# Antibody substitutions against a Mammaliicoccus helix-turn-helix transcriptional regulator

Target (residues written without a prefix): MNKLKELRLENKYTQIKLSEVLNIPKSTYASYEQEHRSLPIKVAIILGDLYGVDWKIFLRNKYAIRTMKYITRTLDLFD

Starting antibody Fv (heavy chain H:, light chain L:, each numbered sequentially): VH: EVQLQQSGPELVKPGASVKMSCKASGYIFTNNNMHWVKQKPGQGLEWIGYIDPKSGGTKYNEKFKGKATLTSDKSSSTAYMELSSLTSEDSAVYYCARPGKEEYWGQGTLVTVSA VL: DIVMTQSPATLSVTPGDRVSLSCRASQSVSVFLHWYRQKSHESPRLLIKYARLPMSGIPSRFSGSGSGSDFTLSINSVEPEDVGVYYCQNSDGEISTFGSGTKLEIK

Structure prediction before any mutation:
């Protein structure tokens, strides 16, 4: 199951507070926790920063794997 | 407690290079990027770039490509910045900063470029 | 490139005043806007993250608002210790830009 609710509670945030920080409706944030709506990468980045975790843990599907491969290829070109 | 201890002030001549350090303690060095920021006397803040100590990967403000080189040493938990081809425009205080859940800044390194 | 414009450049106030500092981005930065204060001869200190989130240990008199391109830092009752230069910063995780700064002075 996704880690969003667990991390939110561990860091003492309400859904309302996170929706304010993210500048989105509370219902939209709730949809992310209920897995009714895919978590956007920019939201994942903010949440990872707030919770002190790697934002990629929120992206557990083909999109996350493809994104990681693309980022890796880009970094290799600059190394 | 997290601390970022920067190297002491540098007085250097135009055309030379200088390498300064930022020694990190109180956290796992490879868990966070290290950023560098320039501040000329009496002026504002300019972001230079960051290094990811885990991979060695870097990202630079376009303005500082060719001027600044960011490196790090995992074994000593130290980030480095080298400034090349120094001019009077490079005279500034240079900060390292570690973003994260909490953000920490070094005390700054003063670089003075004097003919 | 995103330009961060702060106004006013200098703000002279009396302790207890309510003040607002403006930061405008040349294009939308969503909520990727952060506020710092730098006291004389000190390193900058992060006050507000993501436009509205106060950092740990920041007095409740500080608050941030806005999204997109127009942002405000408010201090609801200025104290003498609040003297310094305030910077906004855009950061989307890859590239960062600081604003020009607002100097807060006590009359």
């Amino acid at each position: 199951m996704n880690k969003l609710k667990e991390l939110r509670l561990e860091n003492k945030y309400t859904q309302i507070k996170l929706s304010e920080v993210l500048n989105i409706p509370k219902s939209t944030y709730a949809s992310y926790e209920q897995e009714h709506r895919s978590l956007p990468i920019k939201v994942a980045i903010i949440l990872g920063d707030l919770y002190g975790v790697d934002w990629k843990i929120f992206l557990r599907n083909k999109y996350a794997i493809r994104t990681m491969k693309y980022i890796t290829r880009t970094l290799d070109l600059f190394d | 407690e997290v601390q970022l201890q920067q190297s002491g002030p540098e007085l250097v001549k135009p055309g030379a290079s200088v390498k300064m350090s930022c020694k990190a303690s109180g956290y796992i060095f490879t868990n966070n990027n290290m950023h560098w920021v320039k501040q000329k006397p009496g002026q504002g803040l300019e972001w230079i770039g960051y290094i990811d100590p885990k991979s060695g990967g870097t990202k630079y403000n376009e303005k500082f490509k060719g001027k600044a080189t960011l490196t790090s040493d995992k074994s000593s938990s130290t980030a480095y910045m080298e400034l090349s081809s120094l001019t009077s425009e490079d005279s500034a205080v240079y900060y390292c900063a570690r973003p994260g859940k909490e953000e920490y800044w070094g005390q700054g390194t003063l670089v003075t470029v004097s003919a | 490139d995103i330009v961060m414009t702060q106004s006013p450049a200098t703000l002279s106030v009396t302790p207890g005043d309510r003040v607002s500092l403006s930061c405008r981005a040349s294009q939308s930065v969503s909520v990727f806007l952060h506020w710092y204060r730098q006291k004389s001869h000190e390193s900058p200190r992060l006050l507000i993250k993501y436009a509205r989130l106060p950092m740990s240990g920041i007095p409740s008199r500080f608050s941030g608002s806005g999204s997109g391109s127009d942002f405000t830092l408010s201090i609801n009752s200025v104290e003498p210790e609040d003297v310094g230069v305030y910077y906004c910063q855009n950061s989307d995780g890859e590239i960062s830009t600081f604003g020009s700064g607002t100097k807060l002075e006590i009359k």

All structures here, and all gains, losses and ties in binding, are computed rather than measured.

## Step 1

H:G100P, L:V31A and L:Y50W come together. H:G100 grazes D49, L:V31 grazes V21, L22, N23 and I46, and L:Y50 packs against I46, D49 and L50, hydrogen-bonding to D49. Might this variant be expected to bind more poorly?

Result: Yes, far more poorly, with no reliable pose. Tryptophan lacks tyrosine's hydroxyl and proline restricts the backbone, but no single cause can be isolated.

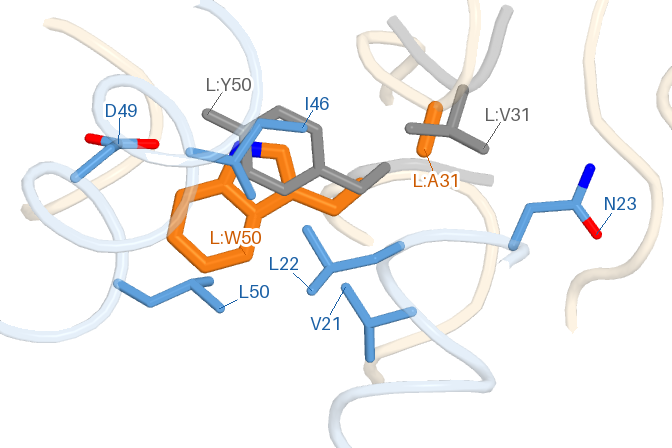
L:Y50W and L:V31A overlaid on the baseline pose near V21, N23, I46, D49 and L50, with old side chains gray, new ones orange and target residues blue. Dashes in these pictures mark polar contacts in a single prediction; the discussion ignores those that don't recur across predictions.

## Step 2

Evaluate H:I28T, H:K101G and L:E94D together: predicted better binder, worse, or equivalent? Only H:K101 has steady contacts, hydrogen-bonding to N11 and packing against Y51.

Result: Much worse, and no pose is dependable. Removing the lysine side chain is a plausible but unproven cause.

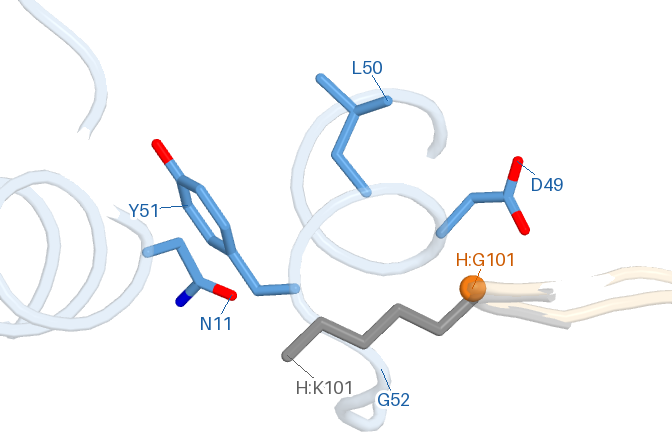
H:K101G overlaid on the baseline pose near N11, Y51 and G52.

## Step 3

H:D52N neutralizes a CDR-H2 residue with no lasting target contact. What does it do to predicted affinity?

Result: It lowers it sharply. No convincing pose emerges, and the contacts do not explain why.

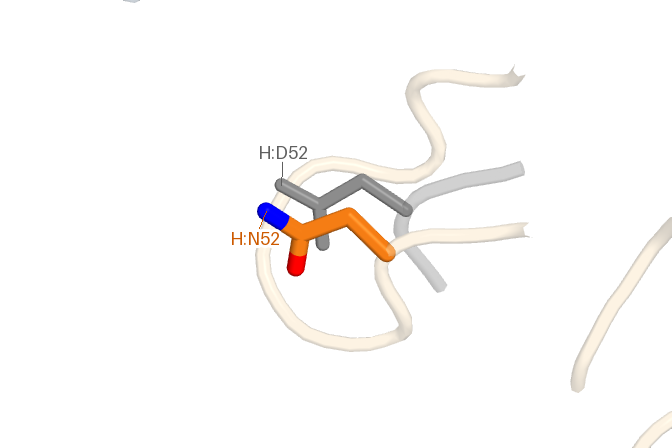
H:D52N, with no target residue close enough to draw.

## Step 4

L:S30D replaces a CDR-L1 serine that makes no steady contact. A colleague expects poorer binding than the baseline; does the prediction agree?

Result: No, it indicates stronger binding, and this becomes the baseline. The pose shifts, and L:D30 packs against K42 and forms a salt bridge with it. Pairing opposite charges probably accounts for the gain.

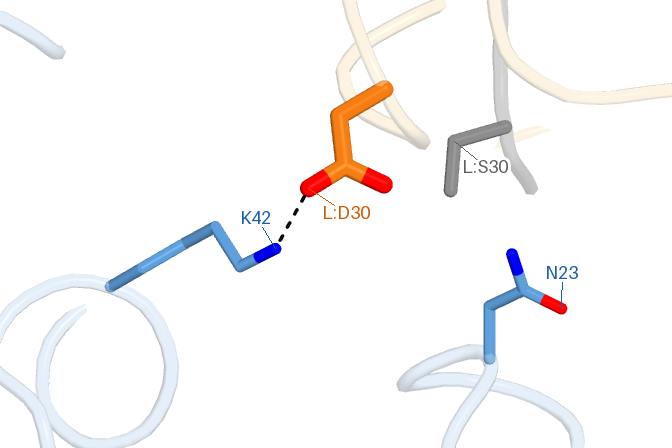
L:S30D near N23 and K42.

## Step 5

H:N33D adds negative charge to a CDR-H1 position that brushes T74 and D76. How is the computed favorability of binding affected?

Result: It falls steeply. The antibody repositions and H:D33 holds no contact, perhaps because D76 repels it.

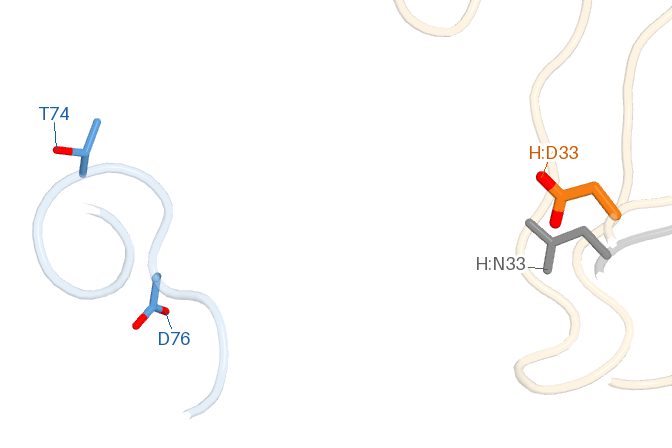
H:N33D near T74 and D76.

## Step 6

L:L53F enlarges a CDR-L2 leucine resting against V21. Might poorer binding be expected?

Result: Yes, poorer binding is predicted. The ring reaches Y13, V21 and L50, but the pose moves. Its bulk may cost more than the extra packing earns.

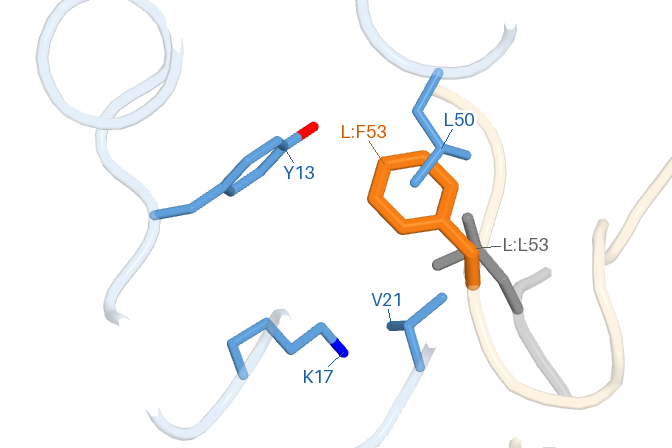
L:L53F near Y13, K17, V21 and L50.

## Step 7

H:N32Y replaces an asparagine that lightly touches L75. Is the modelled binder better, worse, or equivalent?

Result: Far worse. H:Y32 finds no steady partner, the pose changes, and L:D30 stops packing against K42. A large ring may fit this part of CDR-H1 poorly.

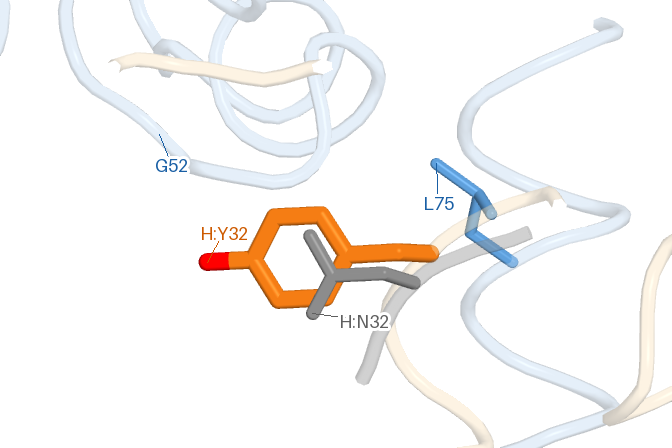
H:N32Y near G52 and L75.

## Step 8

H:D52N returns alongside L:S91P and L:D92Q in CDR-L3. Existing contacts are faint: H:D52 with D76, L:S91 with I71 and R73, and L:D92 with Y70. What happens to predicted affinity?

Result: It rises, and all three enter the baseline. In a shifted pose, H:N52 packs against and hydrogen-bonds to D79, while L:P91 and L:Q92 skim T74. Shedding negative charge may suit the target's acidic tail. However, H:D52N alone fared badly in step 3, on an earlier baseline, so no single substitution earns the credit.

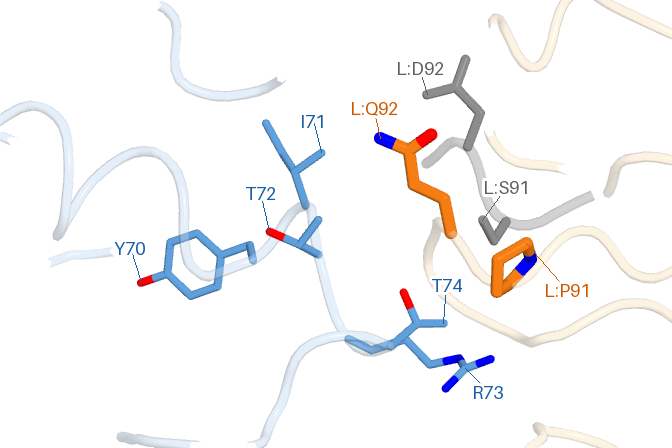
L:S91P and L:D92Q near Y70, I71, R73 and T74.

## Step 9

L:L53I swaps a leucine, now packed against V21 and L50, for its isomer. Is a colleague's expectation of weaker binding borne out?

Result: Yes, predicted binding is much weaker. Isoleucine keeps both partners, but L:V31 loses its packing with N23 and L:Y50 with V21. Branching nearer the backbone may disturb the surrounding fit.

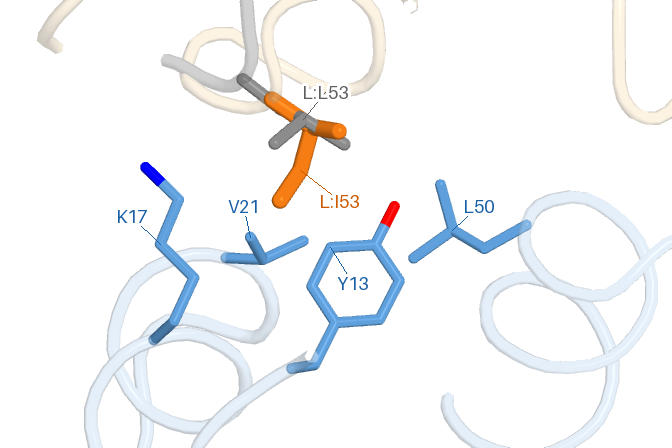
L:L53I near Y13, K17, V21 and L50.

## Step 10

H:G100T, L:K49T and L:L53I are combined. H:G100 brushes D49 and L77, framework residue L:K49 forms a salt bridge with D49, and L:L53 meets V21 and L50. How does the computed favorability of binding respond?

Result: It drops greatly, leaving no trustworthy pose. Threonine cannot form the salt bridge, but L:L53I is already damaging alone, so that loss cannot be weighed separately.

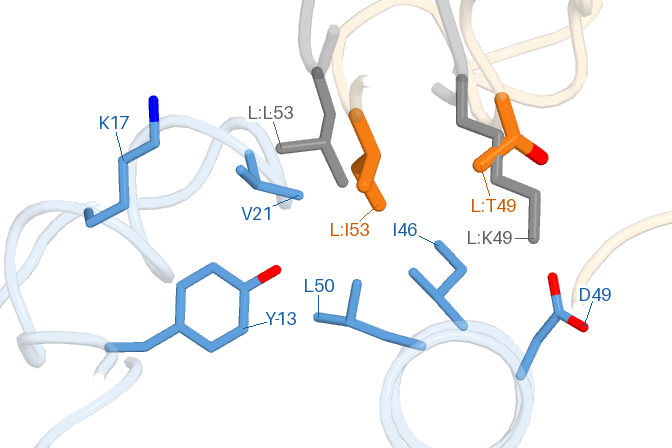
L:L53I and L:K49T near V21, I46, D49 and L50.

## Step 11

H:N32F, L:D30E and L:Q92D come together. H:N32 grazes L77, L:D30 packs and pairs with K42, and L:Q92 grazes T74. Might this variant be expected to bind more poorly?

Result: Yes, by a wide margin. L:E30 preserves both K42 interactions, but H:F32 and L:D92 lack steady contacts. The H:N52 bond to D79 and L:Y50 packing with V21 disappear. The ring at H:32 echoes step 7, though the cause remains uncertain.

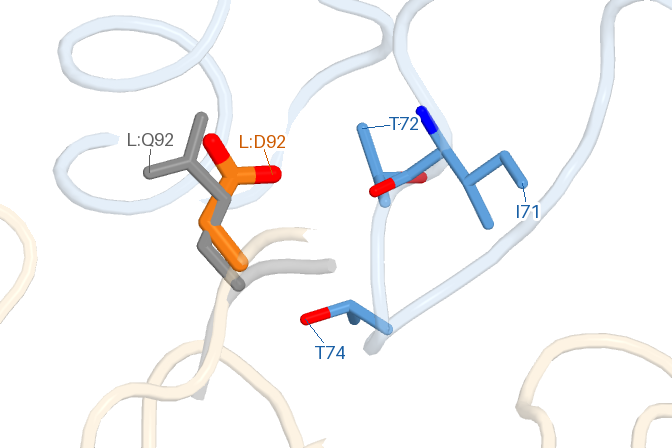
L:Q92D near I71, T72 and T74.

## Step 12

Evaluate L:Y50F: predicted better, worse, or equivalent? This CDR-L2 tyrosine packs against V21, I46, D49 and L50 and hydrogen-bonds to D49.

Result: Worse. Phenylalanine retains packing with I46, D49 and L50 but loses the hydrogen bond and V21, suggesting that the hydroxyl matters alongside the ring.

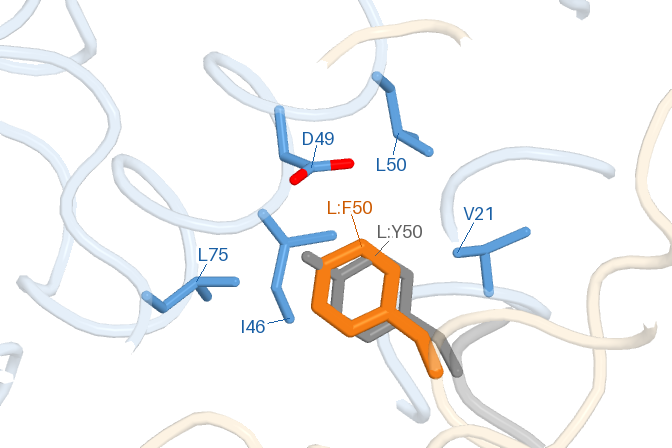
L:Y50F near V21, I46, D49 and L50.

## Step 13

L:I95H alters a CDR-L3 residue without steady target contact. What does it do to predicted affinity?

Result: Nothing meaningful, and the baseline stays. Histidine is equally unengaged, which probably explains the tie.

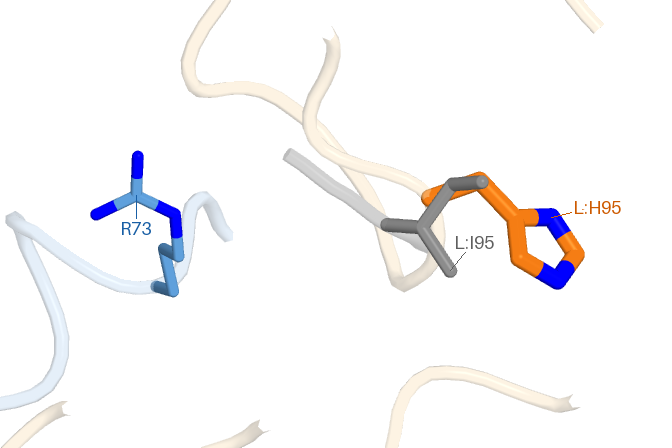
L:I95H near R73.

## Step 14

H:N31Y, L:Y50T and L:P91T are combined. H:N31 skims L77 and F78, L:Y50 holds the contacts described in step 12, and L:P91 skims T74. A colleague anticipates poorer binding; does the prediction agree?

Result: Yes, it is far poorer, with no credible pose. Threonine is probably too short to replace the tyrosine at L:50, although the other substitutions may contribute.

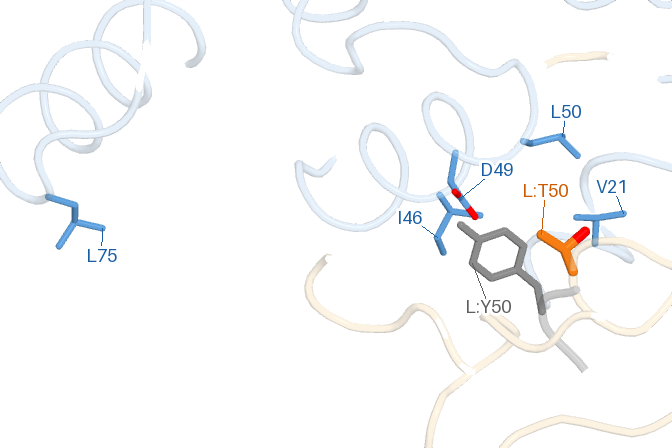
L:Y50T near V21, I46, D49 and L50.

## Step 15

H:N31Y now accompanies L:Q89L and L:S96A. H:N31 brushes L77 and F78, while neither CDR-L3 residue has a steady contact. How is the computed favorability of binding affected?

Result: It is about the same, so the baseline remains. The pose shifts, and none of the new residues engages the target. H:N31Y is tolerated here, making it a less likely culprit in step 14.

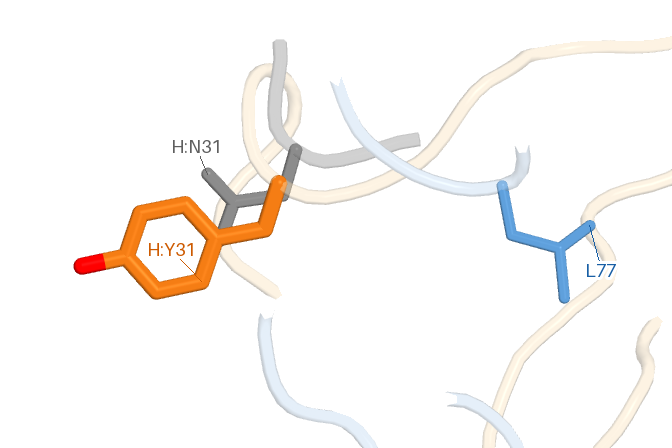
H:N31Y near L77.

## Step 16

L:L53Q puts a polar amide where leucine packs against V21 and L50. Might poorer binding be expected?

Result: Yes, much poorer binding is predicted. Glutamine keeps only L50 and the pose moves. Also lost are the H:N52 bond to D79, L:D30 packing with K42 and L:Y50 packing with V21. Taken with steps 6 and 9, this suggests the site needs both leucine's hydrophobicity and its shape.

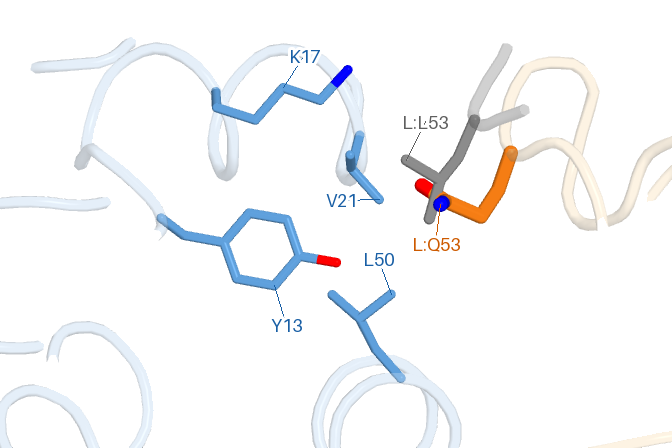
L:L53Q near Y13, K17, V21 and L50.

## Step 17

Evaluate H:N31S, H:Y50H and L:G93S: predicted better, worse, or equivalent? H:N31 grazes L77 and F78, H:Y50 packs against and hydrogen-bonds to D76, and L:G93 grazes R73.

Result: Roughly equivalent, leaving the baseline unchanged. Both serines keep the faint contacts, while H:H50 only brushes R73 and D76. The tyrosine's hydrogen bond may be dispensable, unless the other substitutions compensate.

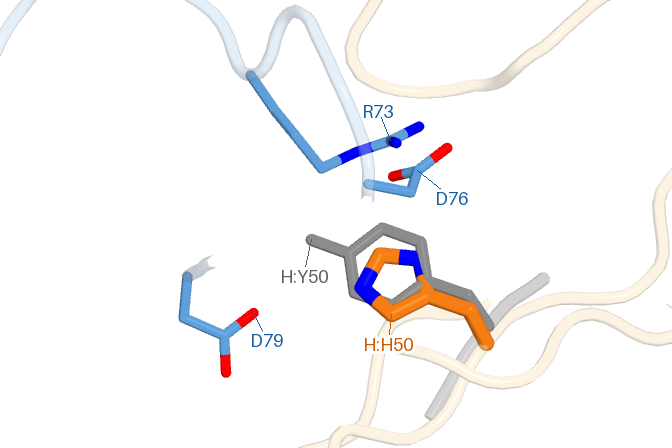
H:Y50H near R73, D76 and D79.

## What this target favors

The best design comes from step 8 and carries L:S30D, H:D52N, L:S91P and L:D92Q. It is predicted to bind far better than the start, with moderate confidence in the modelled interface.

Final sequence: VH: EVQLQQSGPELVKPGASVKMSCKASGYIFTNNNMHWVKQKPGQGLEWIGYINPKSGGTKYNEKFKGKATLTSDKSSSTAYMELSSLTSEDSAVYYCARPGKEEYWGQGTLVTVSA VL: DIVMTQSPATLSVTPGDRVSLSCRASQSVDVFLHWYRQKSHESPRLLIKYARLPMSGIPSRFSGSGSGSDFTLSINSVEPEDVGVYYCQNPQGEISTFGSGTKLEIK

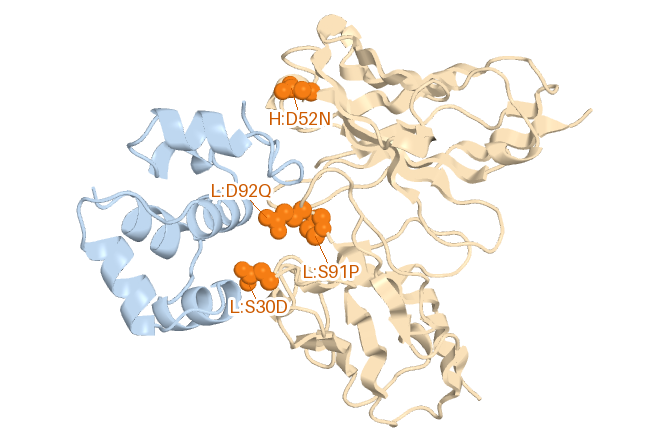
The final complex, with the target pale blue, the binder pale orange and side chains that differ from the start as orange spheres.

On the target's helical surface at V21, I46, D49 and L50, the predictions favor tyrosine at L:50, offering a ring and a hydroxyl, and leucine at L:53. They also favor an acidic residue at L:30 opposite K42. Aspartate improves predicted binding there, while glutamate keeps the salt bridge but is never tested alone.

The favored design also retains L:K49 paired with D49, the L:F32 ring against K42 and I46, and H:K101 against N11, Y51 and G52. L:V31 and L:S67 meet N23, and L:R52 bonds to the E20 backbone. None of these is tested individually.

Facing the acidic tail, the predictions favor neutral hydrogen-bonding side chains: H:N33 to the D76 backbone and, in the context of the other substitutions, H:N52 to D79. H:Y50, H:N31 and L:I95 appear more tolerant of change.

The predictions argue against negative charge at H:33, aromatic rings at H:32, losing the hydroxyl at L:50, and bulkier, beta-branched or polar replacements at L:53.